# Side-chain replacements in an antibody Fv against chitin oligosaccharide deacetylase

The target was chitin oligosaccharide deacetylase, or possibly one domain of it, and the site was a mostly loop-covered surface bordered by strands. All binding effects and structures here came from computational prediction, with none measured in a laboratory.

Target sequence: MYICQDRLMRKYVNEMDVDDAMALRMIYYYPEWESGKAYTAENDCQVGYKVVRGGKLWKLRQEHTSQDDWAPGSTGTESLWEEICEQHDGTKYDAIPYNGNMALENGKYYTQDGVLYLCNRDTGNPVYHPLSALVGLYVEVVE

Starting Fv: VH: EVQLVQSGAEVKKPGASVKVSCKASGFDIDLSDAHWVRQRPGQGLEWIGWILIDSGFTMFDPKFQGKARITVDASISTAYLELSRLRSDDTAVYYCSRKSLEYWGQGTLVTVSS VL: AVVMTQTPLSLPVTLGQPASISCKSSQSLEDGFGENALNWFQQRPGQSPKRLIYLASKRSSGVPDRFSGSGSGTDFTLKISRVEAEDLGVYYCWQRGSDSSTFGQGTKLEIK

Predicted structure:
Amino acid sequence: MYICQDRLMRKYVNEMDVDDAMALRMIYYYPEWESGKAYTAENDCQVGYKVVRGGKLWKLRQEHTSQDDWAPGSTGTESLWEEICEQHDGTKYDAIPYNGNMALENGKYYTQDGVLYLCNRDTGNPVYHPLSALVGLYVEVVE
Amino acid sequence: EVQLVQSGAEVKKPGASVKVSCKASGFDIDLSDAHWVRQRPGQGLEWIGWILIDSGFTMFDPKFQGKARITVDASISTAYLELSRLRSDDTAVYYCSRKSLEYWGQGTLVTVSS
Amino acid sequence: AVVMTQTPLSLPVTLGQPASISCKSSQSLEDGFGENALNWFQQRPGQSPKRLIYLASKRSSGVPDRFSGSGSGTDFTLKISRVEAEDLGVYYCWQRGSDSSTFGQGTKLEIK
């Protein structure tokens, strides 16, 4: 049963009209990126076609035939592939995952290591420290 | 056995335009990019821009934006570089290259003099 | 714009001895997967450039194994284990960038 359902999903997943959030939940059904493959409408890979590389989901921006050095996420491939990332509005129930290298905005909620934080002072520039180290400076622990 | 053969040398006056061609032969079907690189006398290499053959998407170094135009005619396996409003400091050898700069043409000398 | 700085600009060598060329970028070239879009080229006198190395460390087809590339982030090195006469010429690094791609200024390898 599961094998038959998986094969059907994998066969048709790129033909489904799904939003990015749904596509991410279905990530395990999307094909891996292939070097040498023609990512072209003629080869049934139109703009918006989705592939997996490095456990992340990427959608095709420009038709091309891929090469060894053009894997999605490589520097300079931004014109070829766009990463599909979760979008979060920064509310208490939809907090932004913090993994460093981002500016924190006053009034937005962030999560790190299972802990919820509220930013109470804009950082202005990206910060890199664990949020636990920024308590009392830019963030406060929630609950 | 991929070969890139460029058009012959050009002599132009300031303000003119030039169009250099680069024909691929000996094939490899996965050659989907074409680049242009120039080398002024006694100087290093300068990347001009590139084109994706399959989509026609182009990107240029800011220095050449609005001055260079890259096109392709896939039916004859030929890429083109067009330079406009030539100045004397555009005198250089212009190279075409394919497959992330793996294959190179022989170069085309463009001389701009009054 | 990413600036690529090569050192030295001129490298006198003795045939049979090793040579090492450095290339530094003004920004990290490393992606989130540990890959660096950095290539090395050789230009012999009077010839077109030839690609030696791509993705910082991968040797192009037909390139002798005495050539090796290494490095990540901002610091990259091309090494020639034993210089031969045919290796004389100018060596360039090149980075593939998001907005543009740029060459280093070149390193001339010449007999001491």

Numbering is sequential along each chain rather than by an antibody scheme. Binder residues carry a VH or VL prefix, and the rest belong to the target.

The site comprised loop residues between Gln62 and Leu80, plus Thr40 and a patch around Arg53 and Trp58. Initially, VH covered Trp70 and the Gln62 end, while VL faced Arg53, Asp69 and the Gly73 to Glu78 stretch.

## Mutant 1: VH Asp33Lys + VH Asp54Met + VL Leu55Lys

These replacements produced far weaker predicted binding than the start. VH Asp33 had rested on Trp70, VH Asp54 on Thr40 and His64, and VL Leu55 on Asp69. The mutant could not be placed reliably, so its contacts were unknown. The large shift toward positive charge may have mattered, but no single replacement could be blamed.

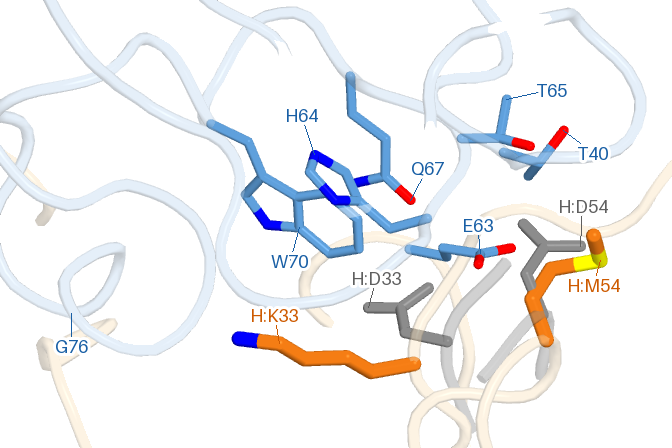
VH Asp54Met and VH Asp33Lys overlaid on the earlier pose near Thr40, His64 and Trp70, with old side chains gray, new ones orange and target residues blue. Here and below, any dashes link polar atoms that lie close in one sampled model; only those that persist from model to model count as bonds in the text.

## Mutant 2: VL Phe33Ile + VL Leu55Tyr + VL Ser98Gly

With these in place, the binder was predicted to fall far below the running best. VL Phe33 had covered Arg53, Gly54, Trp58 and Gly73, VL Leu55 had touched Asp69, and VL Ser98 had hydrogen-bonded to Glu78. No dependable pose emerged. Flat rings suit arginine and tryptophan surfaces, so losing one was a plausible contributor.

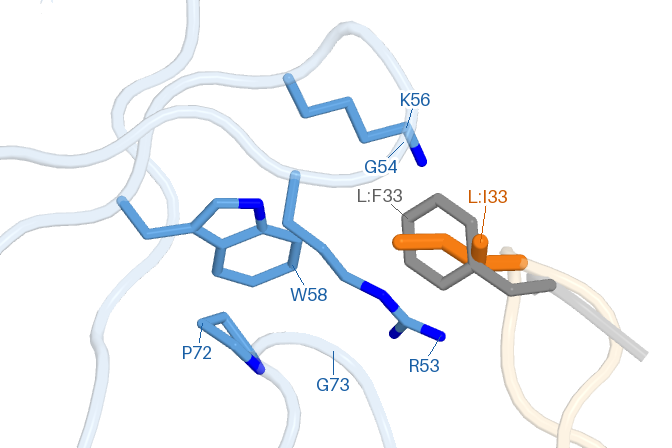
VL Phe33Ile beside Arg53, Gly54, Trp58 and Gly73.

## Mutant 3: VH Ser32Gly + VL Glu30Leu + VL Arg96Val

The computed binding outlook was strongly negative. VL Arg96 had formed a salt bridge with Asp69 and hydrogen bonds to the Asp69 and Thr75 backbones, none of which a valine side chain can make. VH Ser32 had bonded to the Thr65 backbone, while VL Glu30 had no steady contact. Arginine loss was the likeliest cause, though the new pose was too uncertain to tell.

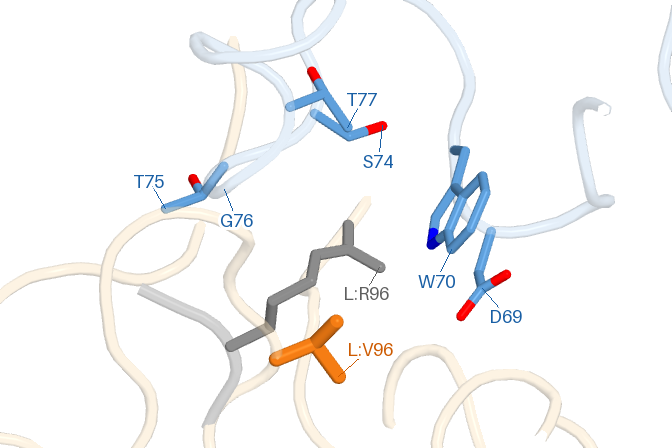
VL Arg96Val overlaid on the earlier pose near Asp69, Thr75 and Gly76.

## Mutant 4: VH Asp30Asn + VL Phe33Glu + VL Ser98Pro

This set greatly weakened modelled binding and left no trustworthy pose. VH Asp30 had only grazed Thr65. Glutamate at VL 33 could in principle pair with Arg53, but offered no ring for Trp58, and proline at VL 98 removed the hydroxyl that had reached Glu78. Either could have hurt.

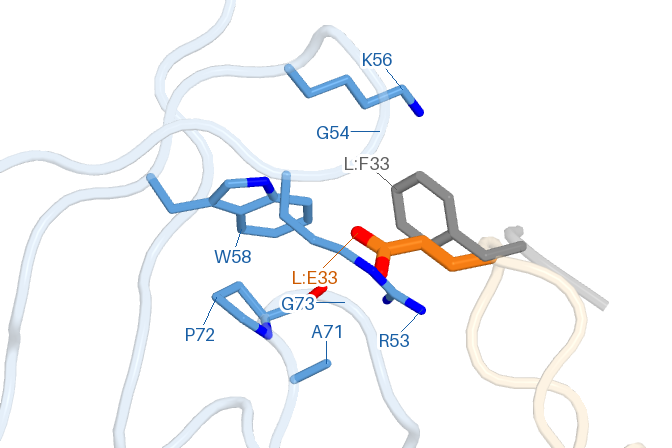
VL Phe33Glu overlaid on the earlier pose near Arg53, Lys56 and Trp58.

## Mutant 5: VH Phe57Gly

This replacement produced essentially unaltered predicted binding and was not kept. The ring had lain against Gln62 and Ser79, whereas glycine only brushed Gln62. That packing apparently contributed little overall.

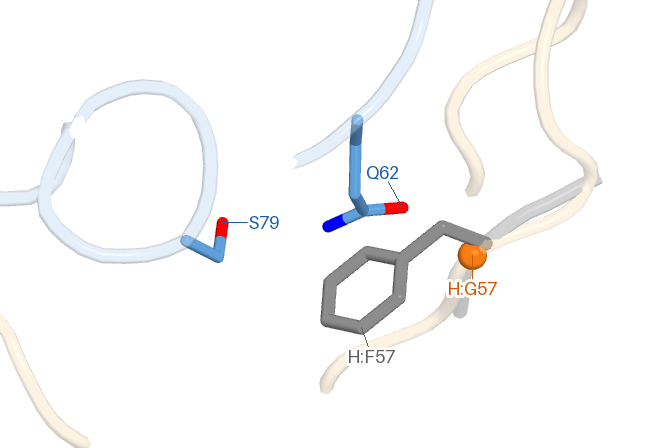
VH Phe57Gly beside Gln62 and Ser79.

## Mutant 6: VH Leu31Gly + VL Leu29Arg

With this pair, the binder was predicted to outbind the running best, and both replacements were carried forward. VL Leu29 had scarcely reached Thr75, but the arginine hydrogen-bonded to it through its own backbone. VL Asp31 gained a salt bridge with Arg53, and VL Ala37 settled against Thr75. VH 31 went from no steady contact to grazing Thr65. The pattern suggested a better-seated CDR-L1 loop, although neither replacement was tested alone.

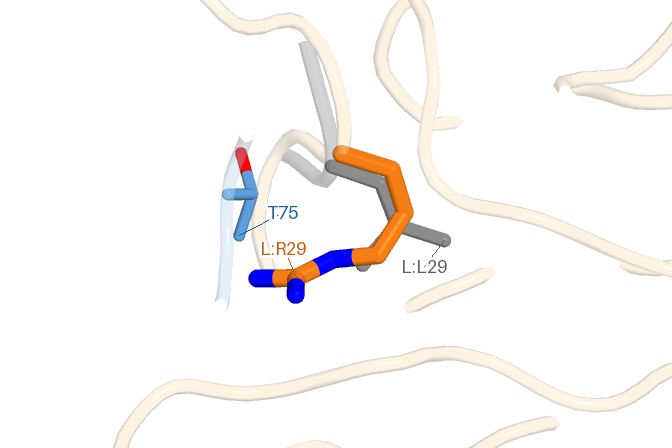
VL Leu29Arg beside Thr75.

## Mutant 7: VL Asp31Gly

The predicted outlook was positive, and this became the running best. Aspartate's salt bridge with Arg53 and packing against Ser74 gave way to a backbone hydrogen bond to Thr75. The VL Glu30 backbone also bonded to Thr75, and VL Gly32 paired backbone to backbone with Gly73. Small, flexible glycine probably let the loop lie closer to the target, outweighing the lost charge pair.

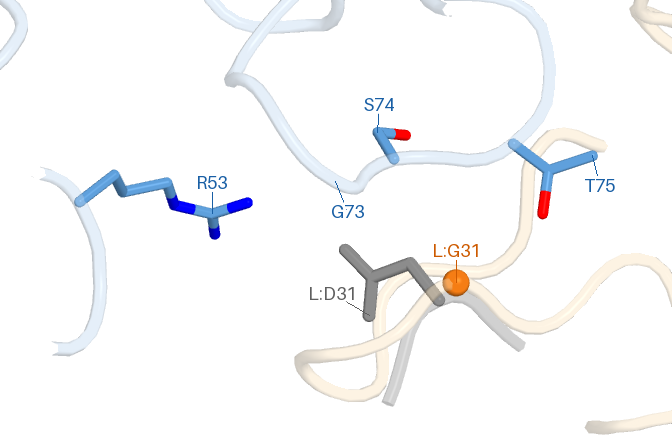
VL Asp31Gly near Arg53, Gly73, Ser74 and Thr75.

## Mutant 8: VH Ser32Tyr + VH Ala34Ser + VL Tyr54His

These left modelled binding about as it was and were not kept. VH 32 went from grazing Gln67 to resting on Thr65, while VH 34 still had no steady contact. At VL 54, a framework position, histidine turned a glancing contact with Asp69 into packing and a hydrogen bond.

VH Asp33 gained a bond to Gln67, and VL Arg51 took over the Asp69 salt bridge from VL Arg96, whose packing moved from Gly76 to Trp70. VH Ser100 lost its bond to Asp69. Gains and losses seemingly cancelled.

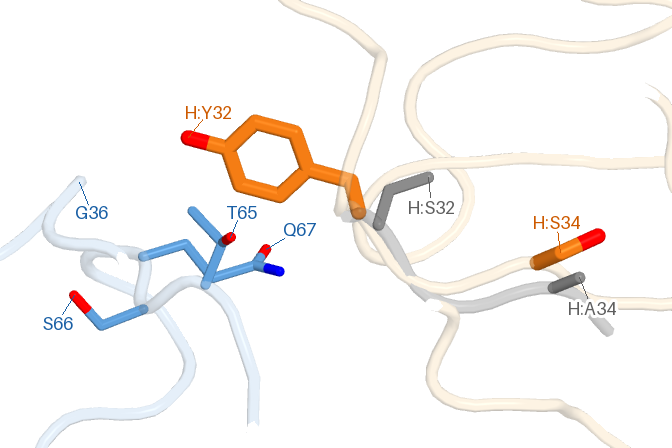
VH Ser32Tyr and VH Ala34Ser with Thr65, Ser66 and Gln67.

## Mutant 9: VH Gly31Asp + VH Phe57Gly + VL Gly31Asp

This combination produced weaker predicted binding. VL Asp31 recovered its Arg53 and Ser74 contacts, but the backbone bonds from VL 30, 31 and 32 disappeared, as did VL Phe33 packing against Gly73. VH 31 still only grazed Thr65, and VH 57 lost packing that had seemed dispensable earlier. The VL reversal, mirroring mutant 7, was therefore the probable cause. A new bond from VH Ser55 to Gln62 did not compensate.

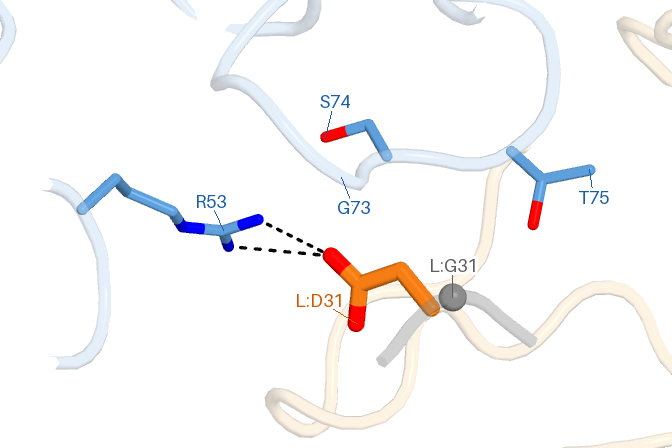
VL Gly31Asp near Arg53, Gly73, Ser74 and Thr75.

## Mutant 10: VH Ser32Tyr + VL Tyr54His

With these two in place, the binder was predicted to roughly match the running best, which stayed unchanged. As in mutant 8, tyrosine met Thr65 and histidine bonded to Asp69, with much the same exchange of partners around Asp69. Omitting VH Ala34Ser evidently made little difference.

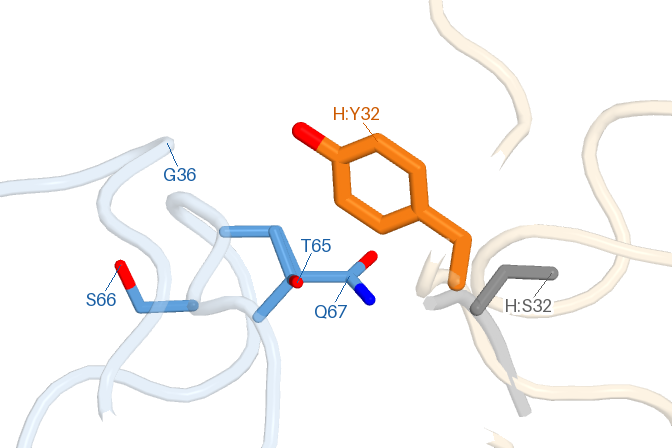
VH Ser32Tyr near Thr65, Ser66 and Gln67.

## Mutant 11: VH Phe57Tyr + VL Tyr54His + VL Leu55Met

The computed outlook was positive, and all three were carried forward. VH Tyr57 kept the packing against Gln62 and Ser79, and VL Met55 touched Asp69 as leucine had. VL His54 again bonded to Asp69 and VH Asp33 to Gln67, while Asp69 lost its VH Ser100 bond and VL Arg96 salt bridge.

Histidine had already appeared in two neutral mutants, so the gain may have involved its new companions or the absence of VH Ser32Tyr. The contacts did not settle this.

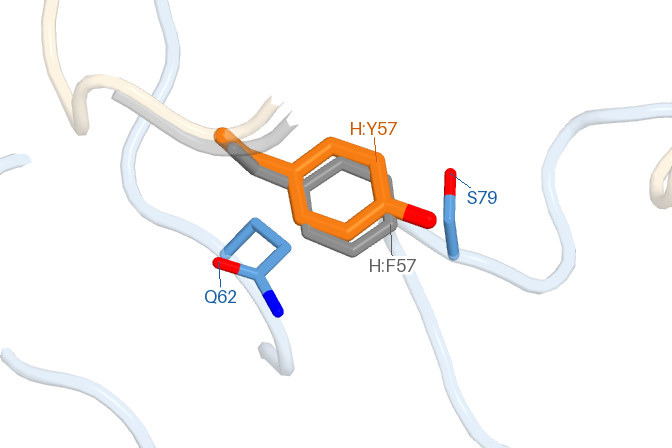
VH Phe57Tyr beside Gln62 and Ser79.

## Mutant 12: VH Asp33Glu

This replacement left predicted binding much the same and was not kept. Glutamate preserved both the hydrogen bond to Gln67 and the packing against Trp70, suggesting room for an extra methylene but no benefit from it.

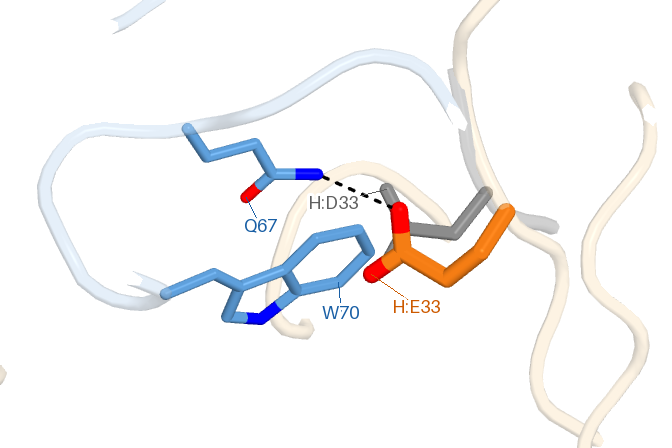
VH Asp33Glu beside Gln67 and Trp70.

## Mutant 13: VH Leu52Tyr + VL Glu35Asp

The pair produced far weaker modelled binding. VH Leu52 had nestled among Gln62, His64, Trp70 and Leu80. Tyrosine kept the last two and bonded to Ser79, but VH Trp50 lost contact with Trp70, perhaps crowded out. The shorter acid at VL 35 traded its Arg53 salt bridge for a bond and packing with Ser74. Either change could have outweighed the new hydrogen bonds, which included one from VL Ser98 to Glu78.

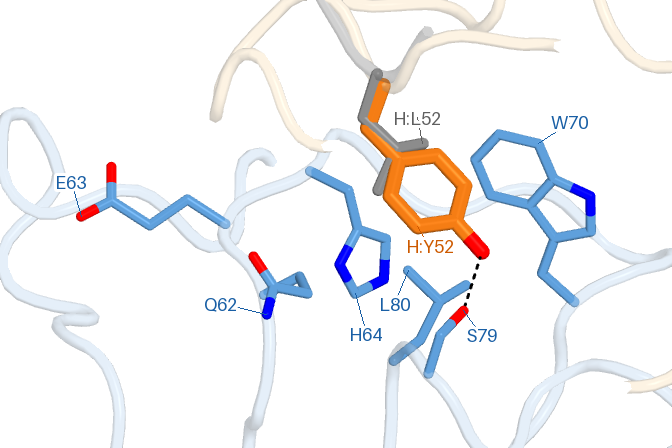
VH Leu52Tyr among Gln62, His64, Trp70, Ser79 and Leu80.

## Mutant 14: VH Gly31Thr + VH Leu52Ser + VL Phe33Tyr

With these replacements, the binder was predicted to underperform the running best. Serine at VH 52 exchanged leucine's packing for a bond to the Glu63 backbone, and VH 31 lost its faint touch on Thr65. VL Tyr33 retained the ring contacts and added bonds to Trp58 and the Arg53 backbone. VH Ser32 and VL Glu35 also gained bonds, to Thr65 and Ser74 respectively. Lost hydrophobic packing probably cost more than these polar contacts returned.

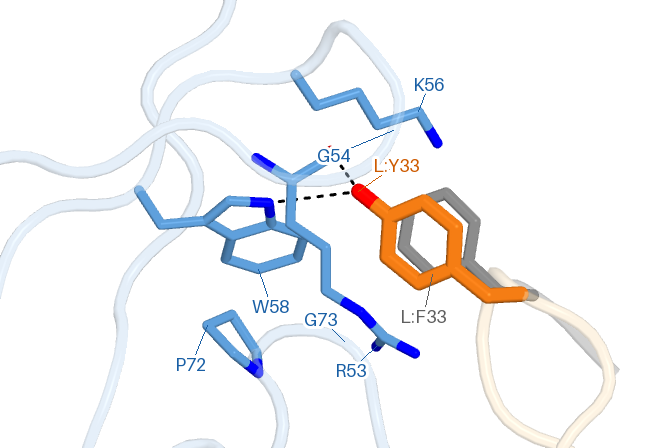
VL Phe33Tyr beside Arg53, Gly54, Trp58 and Gly73.

## The final design and what the predictions favored

Mutant 11 was the overall best, with a confidently modelled interface and far better predicted binding than the start. It carried VH Leu31Gly + VH Phe57Tyr + VL Leu29Arg + VL Asp31Gly + VL Tyr54His + VL Leu55Met.

Final Fv: VH: EVQLVQSGAEVKKPGASVKVSCKASGFDIDGSDAHWVRQRPGQGLEWIGWILIDSGYTMFDPKFQGKARITVDASISTAYLELSRLRSDDTAVYYCSRKSLEYWGQGTLVTVSS VL: AVVMTQTPLSLPVTLGQPASISCKSSQSREGGFGENALNWFQQRPGQSPKRLIHMASKRSSGVPDRFSGSGSGTDFTLKISRVEAEDLGVYYCWQRGSDSSTFGQGTKLEIK

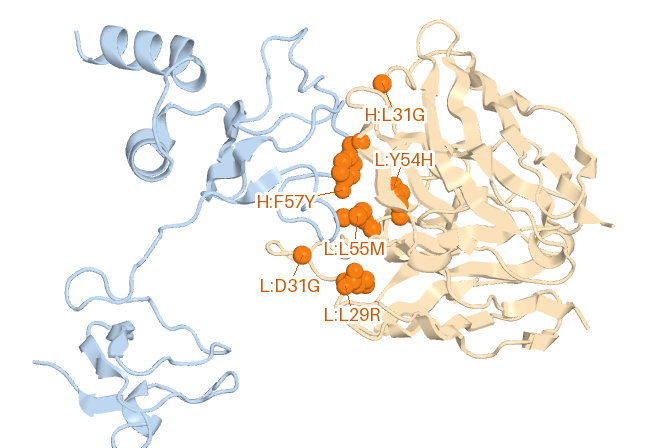
The final complex, with the target pale blue, the binder pale orange and side chains differing from the start as orange spheres.

The predictions most clearly favored a CDR-L1 backbone, VL 29 to 32, bonded to Gly73 and Thr75. Glycine at VL 31 was the only improvement isolated by a single replacement. Arginine at VL 29 and glycine at VH 31 were supported only as a pair.

Around Trp70, they favored tryptophan at VH 50, leucine at VH 52 and either acid at VH 33, with VH Asp54, Ser55 and Ser100 supplying nearby hydrogen bonds. The Arg53 patch appeared to want an aromatic ring at VL 33 and glutamate's reach at VL 35. Near Asp69, the favored arrangement was VL Arg96 bonding to the target backbone, plus VL His54 and VL Met55, which helped as a set with VH Tyr57.

The predictions argued against aspartate at VL 31. Less certainly, since these came in combinations, they disfavored tyrosine or serine at VH 52, lysine at VH 33 or VL 55, shortening VL Glu35, and removing the VL 33 ring or VL Arg96. Extra side-chain hydrogen bonds did not rescue mutants that lost packing around Trp70.